The starting design is an 88-residue minibinder that lays its β-sheet against the sheet of an NTF2-related export protein from Neoptera. Every structure and outcome described here is a computational prediction, with nothing measured.

Target sequence: MSFYQMMRTQIDTACTTAEAFTKLYYESVDKKRHQMARLYMDNGLLVWNGNGANGKDDIQKFFQELPRTEHTLTTLDAQPIVDDAVATQLTFLIQVSGTVRLSGAPMKPFQQTFMITAQGDKWKIVSDCFRLQDGLF

Starting binder sequence: MRRRYRRLKVIKFESLSDVLERVRRLRSEGYRFRVYDPMFVNGFLFFVVNYRRNGERPRSVAYYFKASEEEKERLLAELRRLVREQRR

Here is the predicted structure of the unmutated complex.
């Protein structure tokens, strides 16, 4: 199977992959927070409602300090990125919208953008931006 | 119940000027925007815009281009200006 045909196969599965990844992600952040760092690249970046955390250790600390969450997804969109920006690794850009309830607060709309890349048989987050509003502005 | 999948359009641009031309054209065609936080990956700035027009479902598109932090700030300033000009 040629490299081109393998890429087309992965492109055709981008939405299926994104669904599986986001199910794991939100189950983890809502119910299994000790596992959050495993989802990120060693040098992964999180920006959570304007608050940055760089690298697995800072990201894990951030999530352990975040109030308990319950996410409900409304939309999920995904696309592979095939470009110098992501080198040769199979990489997907994923956009999620939905609602989240933080403990002690009303339910709020959120959006989240992930860039995930294939590393062996796992998907890892390169960059992650979360915001509690209907966008930056 | 089955989740509906949607393809996110991703469009590469060569410069800030090209990105601004695209978003200004969308504005001139009557689209209103919501802009999501940008992210840098390997010197490329990625950002998502949700756009809508009366009678149409909202759509999202991701734009990206090789950019500096200064160009990010210029982009966000112009996008904020365009969003402020929208009537709601």
């Amino acid at each position: 199977m040629s490299f081109y045909q393998m890429m087309r196969t992965q492109i055709d599965t981008a939405c299926t992959t994104a669904e599986a990844f986001t199910k794991l992600y939100y189950e983890s952040v809502d119910k299994k927070r000790h596992q959050m760092a495993r989802l990120y690249m060693d040098n992964g970046l999180l920006v959570w409602n304007g608050n940055g955390a760089n690298g697995k250790d800072d990201i894990q600390k951030f999530f352990q300090e975040l109030p308990r969450t319950e996410h409900t997804l409304t939309t999920l969109d995904a696309q592979p990125i095939v470009d110098d920006a992501v080198a040769t690794q199979l990489t997907f850009l994923i956009q999620v919208s939905g609602t989240v309830r933080l403990s002690g607060a009303p339910m709020k709309p959120f959006q989240q953008t992930f860039m995930i890349t294939a590393q062996g048989d796992k998907w890892k987050i390169v960059s992650d931006c979360f915001r509690l509003q209907d966008g930056l502005f | 119940m089955r989740r509906r999948y949607r393809r996110l359009k991703v469009i590469k641009f060569e410069s800030l000027s090209d990105v601004l031309e695209r978003v200004r054209r969308l504005r001139s065609e009557g689209y209103r925007f919501r802009v999501y936080d940008p992210m840098f990956v390997n010197g490329f700035l990625f950002f998502v815009v949700n756009y809508r027009r009366n009678g149409e479902r909202p759509r999202s598109v991701a734009y990206y281009f090789k950019a500096s932090e200064e160009e990010k700030e210029r982009l966000l300033a112009e996008l904020r200006r365009l969003v402020r000009e929208q009537r709601r």

At the centre, the binder's Met39, Val41 and Phe46 gather around target Met115. Binder Asp37 pairs with target Arg131, while binder Lys12 and Tyr64 meet target Asp83. The binder's N-terminal loop runs along the target strand bearing Ala78, and its second helix cradles the target's last residue, Phe137.

## Tyr64Arg

The swap Tyr64Arg, in the binder's fifth strand, is predicted to leave binding about the same. Tyrosine lies against target Asp83 and hydrogen-bonds to it. Arginine forms salt bridges with both Asp83 and Asp84 and touches Ala85, but the pose shifts and binder Arg6 loses its backbone bond to target Ala78. Gains and losses may cancel, and the starting design remains the running best.

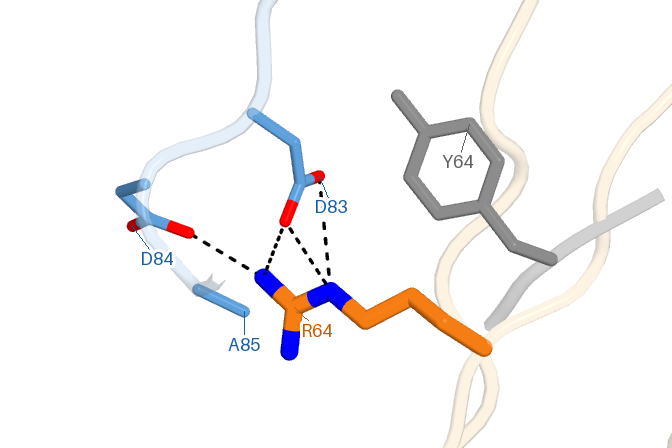
Tyr64Arg beside target Asp83, Asp84 and Ala85, with the old side chain gray, the new one orange and target residues blue. The close-ups each come from a single predicted structure, whose polar contacts are dashed; a bond that most other predictions lack is treated as absent in the text.

## Pro38Trp

Pro38Trp, in the loop after the binder's second strand, underperforms in silico. Proline only grazes target Cys129 and Leu136, and tryptophan, for all its size, merely brushes Cys129. Its binder neighbours Tyr36, Asp37 and Met39 lose close contact with target Gly135, Arg131 and Cys129, respectively, suggesting that added bulk or the loss of proline's rigidity disturbs the loop.

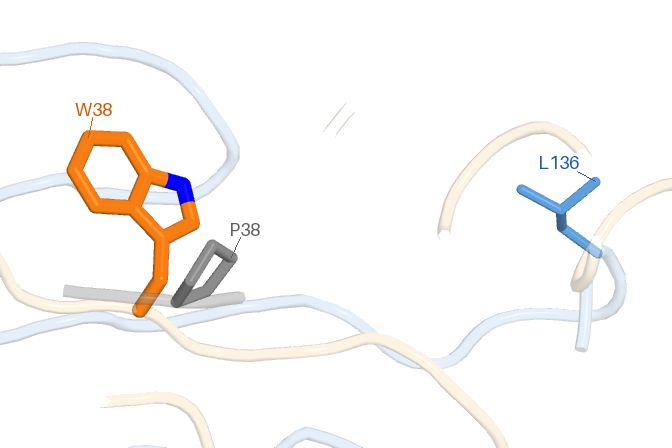
Pro38Trp with target Leu136.

## Val83Ala

In the binder's second helix, Val83Ala is predicted to be harmless. Alanine still reaches target Phe137, as valine does. Other binder residues also surround that ring, which may be why valine's extra methyl groups are dispensable. The swap brings no clear gain and is not kept.

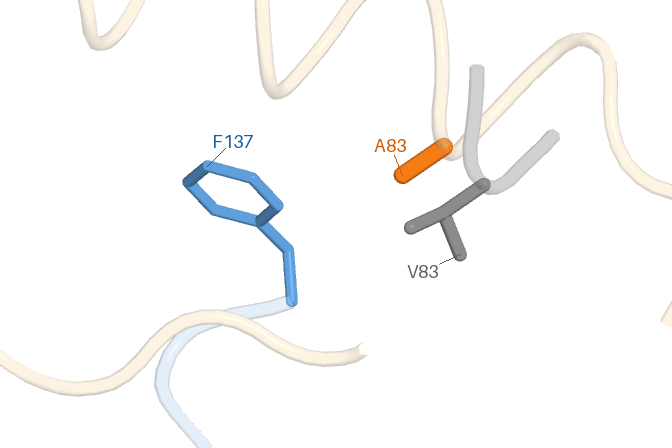
Val83Ala with target Phe137.

## Val48Glu

Val48Glu, in the binder's fourth strand, is expected to reduce affinity sharply. Valine rests against target Gln95, where the two sheets meet. The variant cannot be placed reliably on the target, so its contacts are unknown. A likely difficulty is the cost of stripping water from a carboxylate at a site that suits a small nonpolar group.

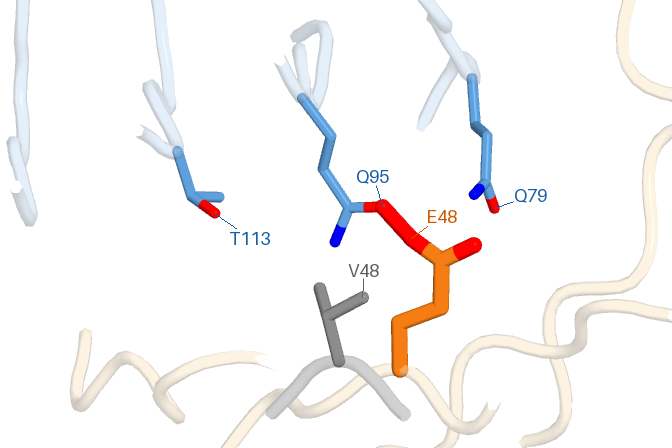
Val48Glu with target Gln79, Gln95 and Thr113.

## Asp37Trp

With Asp37Trp in the loop after its second strand, the design is expected to be a far weaker binder. Aspartate touches target Cys129 and forms a salt bridge with Arg131. Tryptophan removes the charge and demands much more room, and no dependable arrangement of the complex emerges. Either change could be responsible.

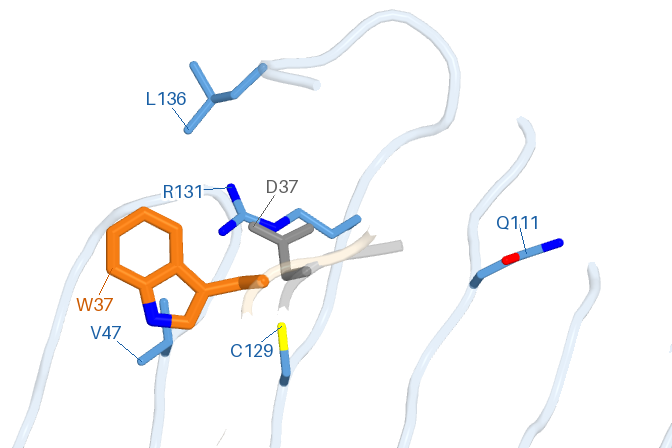
Asp37Trp with target Val47, Gln111, Cys129, Arg131 and Leu136.

## Pro58Glu

Pro58Glu, in the loop before the binder's fifth strand, is predicted to improve binding greatly. Neither residue makes steady contact with the target, so the effect appears indirect. The binder's N-terminal loop rearranges: Arg6 and Leu8 give up their backbone bonds to target Ala78, while the backbones of Arg7 and Leu8 bond to target Asp77 and Gln79, respectively. Leu8 also gains contact with target Gln95. The contacts do not reveal how the swap brings this about. This variant becomes the running best.

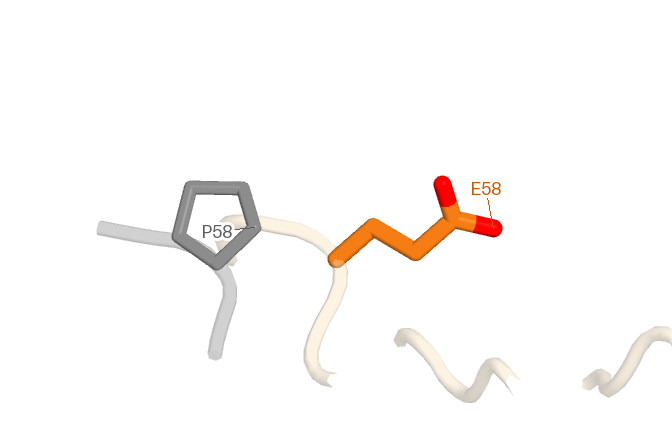
Pro58Glu, with no target residue near enough to be drawn.

## Tyr5Glu

Tyr5Glu, in the binder's N-terminal loop, is predicted to be very harmful. In the running best, the tyrosine lies against target Cys15, Leu76 and Asp77, whereas with glutamate the binder's position becomes uncertain. The swap trades a broad ring for a negative charge near Asp77, so lost nonpolar contact and repulsion are both plausible causes.

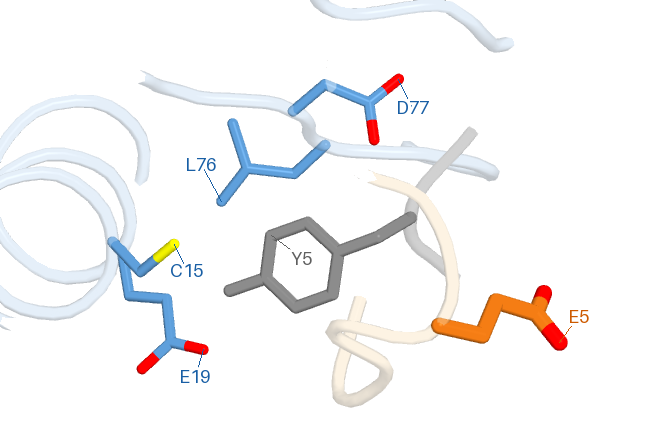
Tyr5Glu with target Cys15, Glu19, Leu76 and Asp77.

## Tyr64Gly

The fifth-strand swap Tyr64Gly underperforms the running best in silico by a wide margin. Glycine has no side chain to replace tyrosine's hydrogen bond and contact with target Asp83, and the modelled complex is unreliable. Since arginine is tolerated here in the starting design, the position seems to need a side chain that can reach and bond with Asp83. Glycine may also loosen the strand itself.

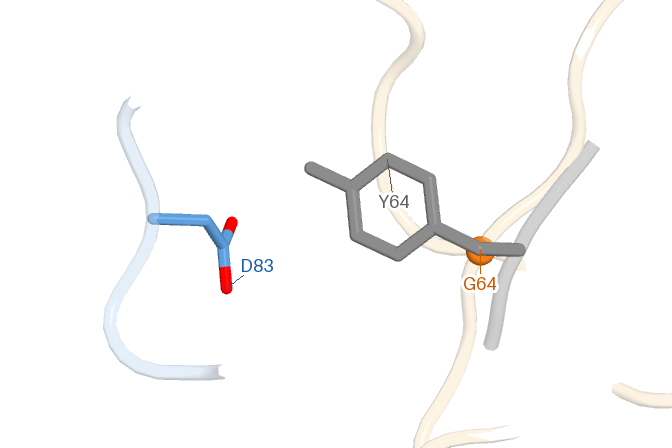
Tyr64Gly laid onto the earlier design's pose, with target Asp83.

## Arg3Ile

Near the binder's N-terminus, Arg3Ile is expected to make little difference to affinity. Arginine only skims target Thr74, while isoleucine settles against Leu73, Thr75 and Leu76. The nonpolar side chain suits the leucines, but contacts so near a chain end may repay little more than the cost of ordering it. The running best keeps Arg3.

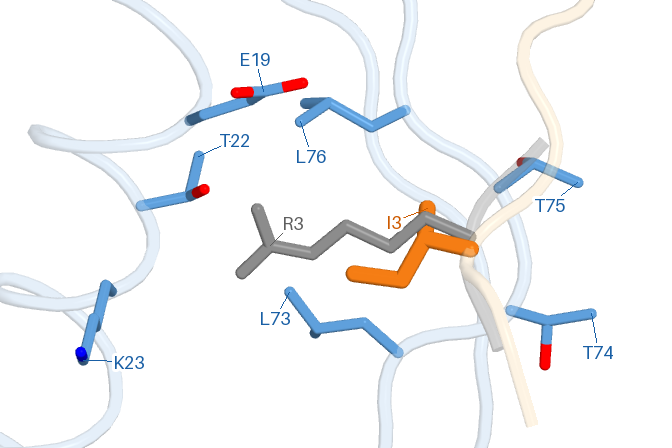
Arg3Ile with target Glu19, Thr22, Lys23 and Leu73 through Leu76.

## Tyr36Leu

Tyr36Leu, in the binder's second strand, is predicted to impair binding severely. Tyrosine lies against target Gln111 and Arg131 and hydrogen-bonds to Gln133. Leucine keeps the first two as neighbours and adds Gln112 and Thr113, but cannot make that bond. The binder's N-terminal loop also reverts to bonding with target Ala78, losing backbone bonds to Asp77 and Gln79. The penalty may reflect the missing ring and hydroxyl, this wider rearrangement, or both.

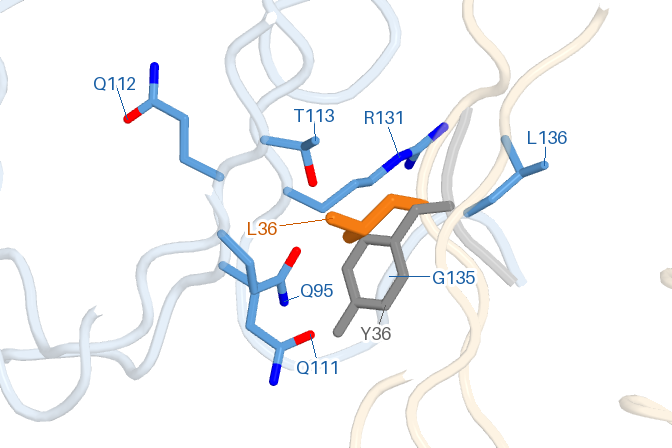
Tyr36Leu among target residues including Gln111, Gln112, Thr113 and Arg131.

## Arg7Gly

Arg7Gly, in the binder's N-terminal loop, outperforms the running best in silico. This position bonds to target Asp77 through its backbone, so the bond survives removal of the side chain. Elsewhere, binder Arg3 gains contact with target Leu73 and binder Phe44 with target Asp84, while binder Leu8 parts from target Leu93. Glycine's conformational freedom may let the loop follow the target strand with less strain. The swap joins Pro58Glu in the new running best.

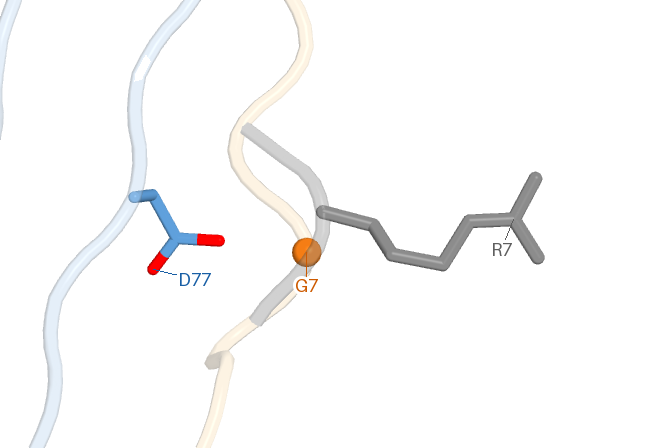
Arg7Gly with target Asp77.

## Arg84Glu

Predicted binding is essentially unchanged by Arg84Glu, in the binder's second helix. Neither side chain engages the target steadily, which probably explains why the charge can be reversed. Binder Met39 loses contact with target Met115, and binder Phe44 with target Asp84, at no evident cost. The swap is not carried forward.

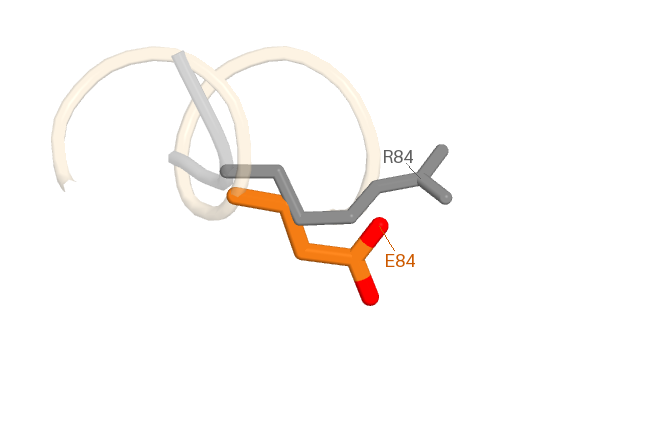
Arg84Glu, with no target residue close enough to be shown.

## Pro38Glu

Pro38Glu, in the loop between the binder's second and third strands, is expected to reduce affinity greatly. Proline lightly touches target Leu136, whereas glutamate gains a salt bridge with Arg131. However, binder Tyr36 loses its contact with that arginine, and the N-terminal contacts shift. A second acid next to binder Asp37 may compete for the same partner. As tryptophan also fares poorly, the simpler inference is that proline holds this loop in a useful shape.

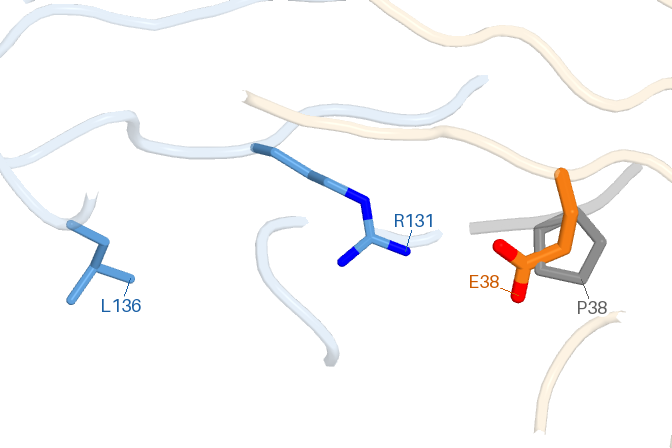
Pro38Glu with target Arg131 and Leu136.

## Asp37Thr

In the same binder loop, Asp37Thr is predicted to be strongly harmful. In the running best, aspartate touches target Val47 and Cys129 and pairs with Arg131. Threonine retains only the Val47 contact, and new interactions of binder Arg34 with target Gln133 and Gly135 do not compensate. Because threonine is small, the missing charge is a likelier cause than crowding.

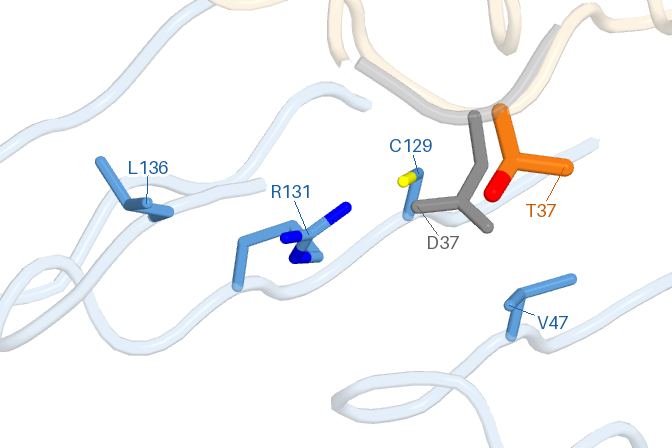
Asp37Thr with target Val47, Cys129, Arg131 and Leu136.

## Met39Leu

The variant with Met39Leu, in the third strand, is expected to be a much weaker binder. Methionine spans target Thr113, Met115 and Ser127. Leucine keeps Thr113 and Ser127 but exchanges Met115 for Asp128 and Cys129. Farther away, binder Arg4, Arg6 and Leu8 lose hydrogen bonds to target Thr74, Gln111 and Asp77, respectively. Both side chains are nonpolar, so shape is the probable issue: branched leucine may seat the sheet differently.

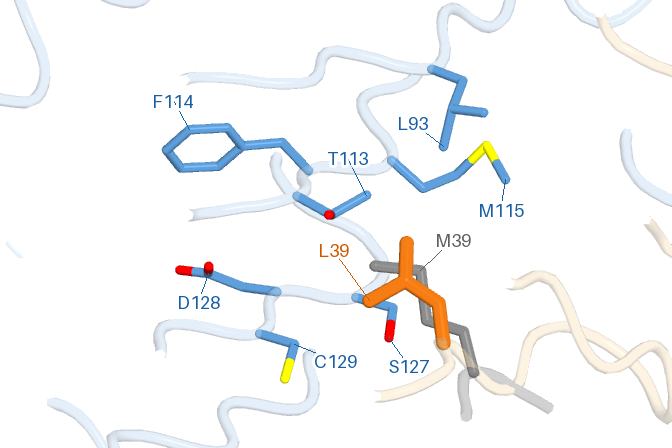
Met39Leu among target residues including Thr113, Met115, Ser127, Asp128 and Cys129.

## Asp37Asn

Asp37Asn, just after the binder's second strand, markedly underperforms in silico. Asparagine hydrogen-bonds to target Thr113 and the backbone of Cys129, but aspartate's salt bridge with Arg131 is gone, along with some of the binder's N-terminal contacts. The amide nearly matches aspartate in size and shape, making this the clearest indication that the negative charge matters.

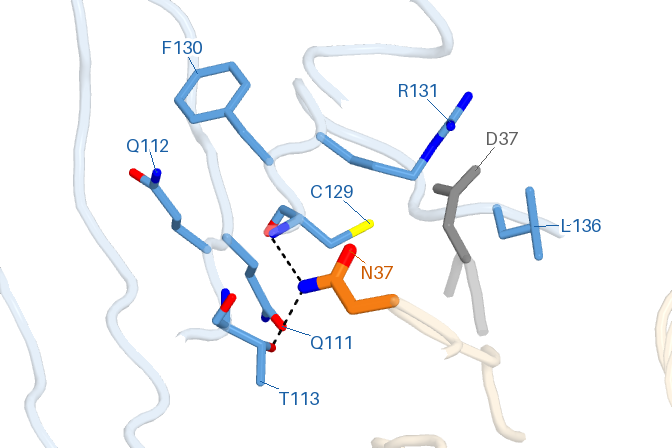
Asp37Asn among target residues including Thr113, Cys129 and Arg131.

## Met39Phe

Met39Phe, in the binder's third strand, is predicted to be harmless, though no improvement. The ring keeps methionine's contacts with target Met115 and Ser127 and gives up Thr113. Unlike leucine, it leaves the N-terminal hydrogen bonds intact, perhaps because its reach better matches methionine's. Touching Met115 is unlikely to be the whole explanation, since the Arg84Glu variant loses that contact without penalty. Methionine stays.

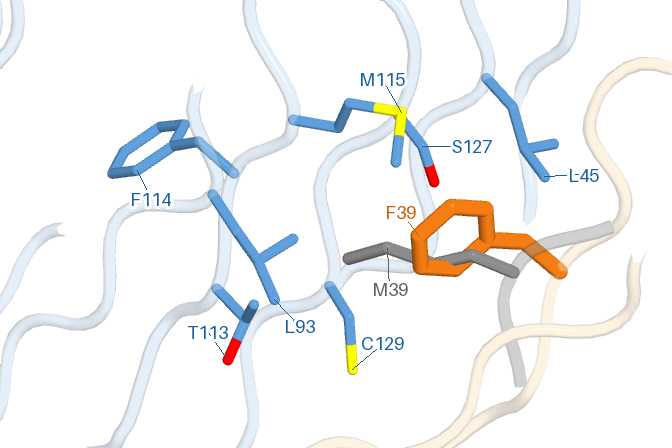
Met39Phe among target residues including Thr113, Met115 and Ser127.

## Arg3Tyr

In the binder's N-terminal loop, Arg3Tyr performs on a par with the running best in silico. Arginine now rests against target Leu73 and Leu76, and tyrosine does the same, while binder Phe44 slips away from target Asp84. An aromatic ring apparently serves this patch as well as arginine's aliphatic stem. The swap is not adopted.

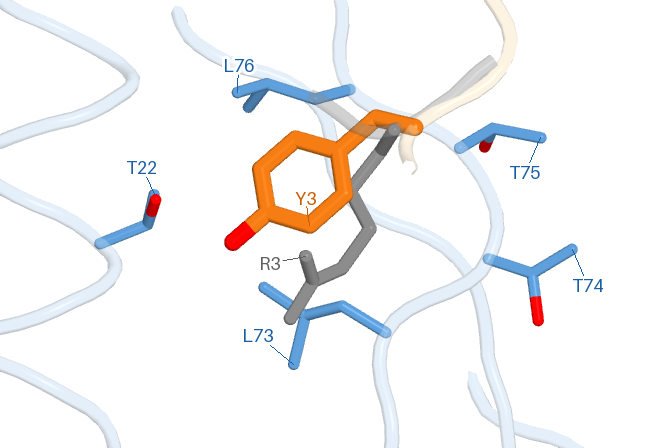
Arg3Tyr with target Thr22 and Leu73 through Leu76.

## The resulting design

The best design overall carries Pro58Glu and Arg7Gly. Its interface is modelled with confidence, and it is expected to be a far stronger binder than the starting design, although neither swap adds a side-chain contact of its own.

Final binder sequence: MRRRYRGLKVIKFESLSDVLERVRRLRSEGYRFRVYDPMFVNGFLFFVVNYRRNGERERSVAYYFKASEEEKERLLAELRRLVREQRR

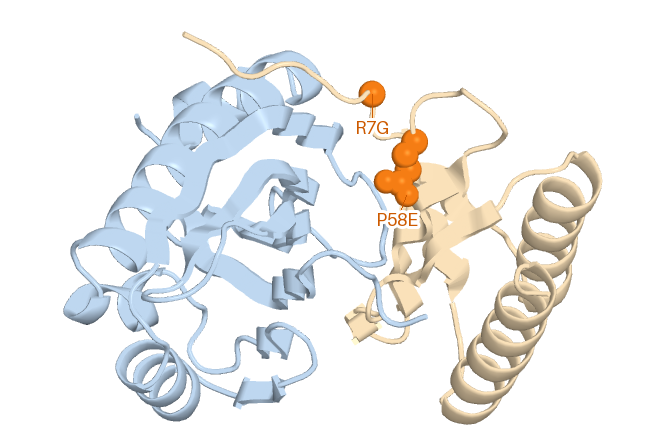
The final complex, with the target pale blue, the binder pale orange and the changed residues, Gly7 and Glu58, marked by orange spheres.

The predictions favor a binder that preserves the segment from Tyr36 to Met39. That means tyrosine at 36 beside target Gln111 and Arg131, aspartate at 37 to pair with Arg131, proline at 38, and methionine or phenylalanine at 39 against target Met115 and Ser127. They also favor a small nonpolar residue at binder position 48, tyrosine at 5 against target Leu76, and a long hydrogen-bond donor, tyrosine or arginine, at 64 for target Asp83.

In the binder's loops, glycine at 7 and glutamate at 58 are preferred, in a pose where the N-terminal backbone bonds along the target strand from Thr74 to Gln79. Binder positions 3, 83 and 84 tolerate the swaps tried. The changes to avoid are glutamate at 5, 38 or 48, a neutral residue at 37, tryptophan at 38, leucine at 36 or 39, and glycine at 64. Several of these form new contacts with the target and are still predicted to weaken binding, so a local gain has to be weighed against what the rest of the interface gives up.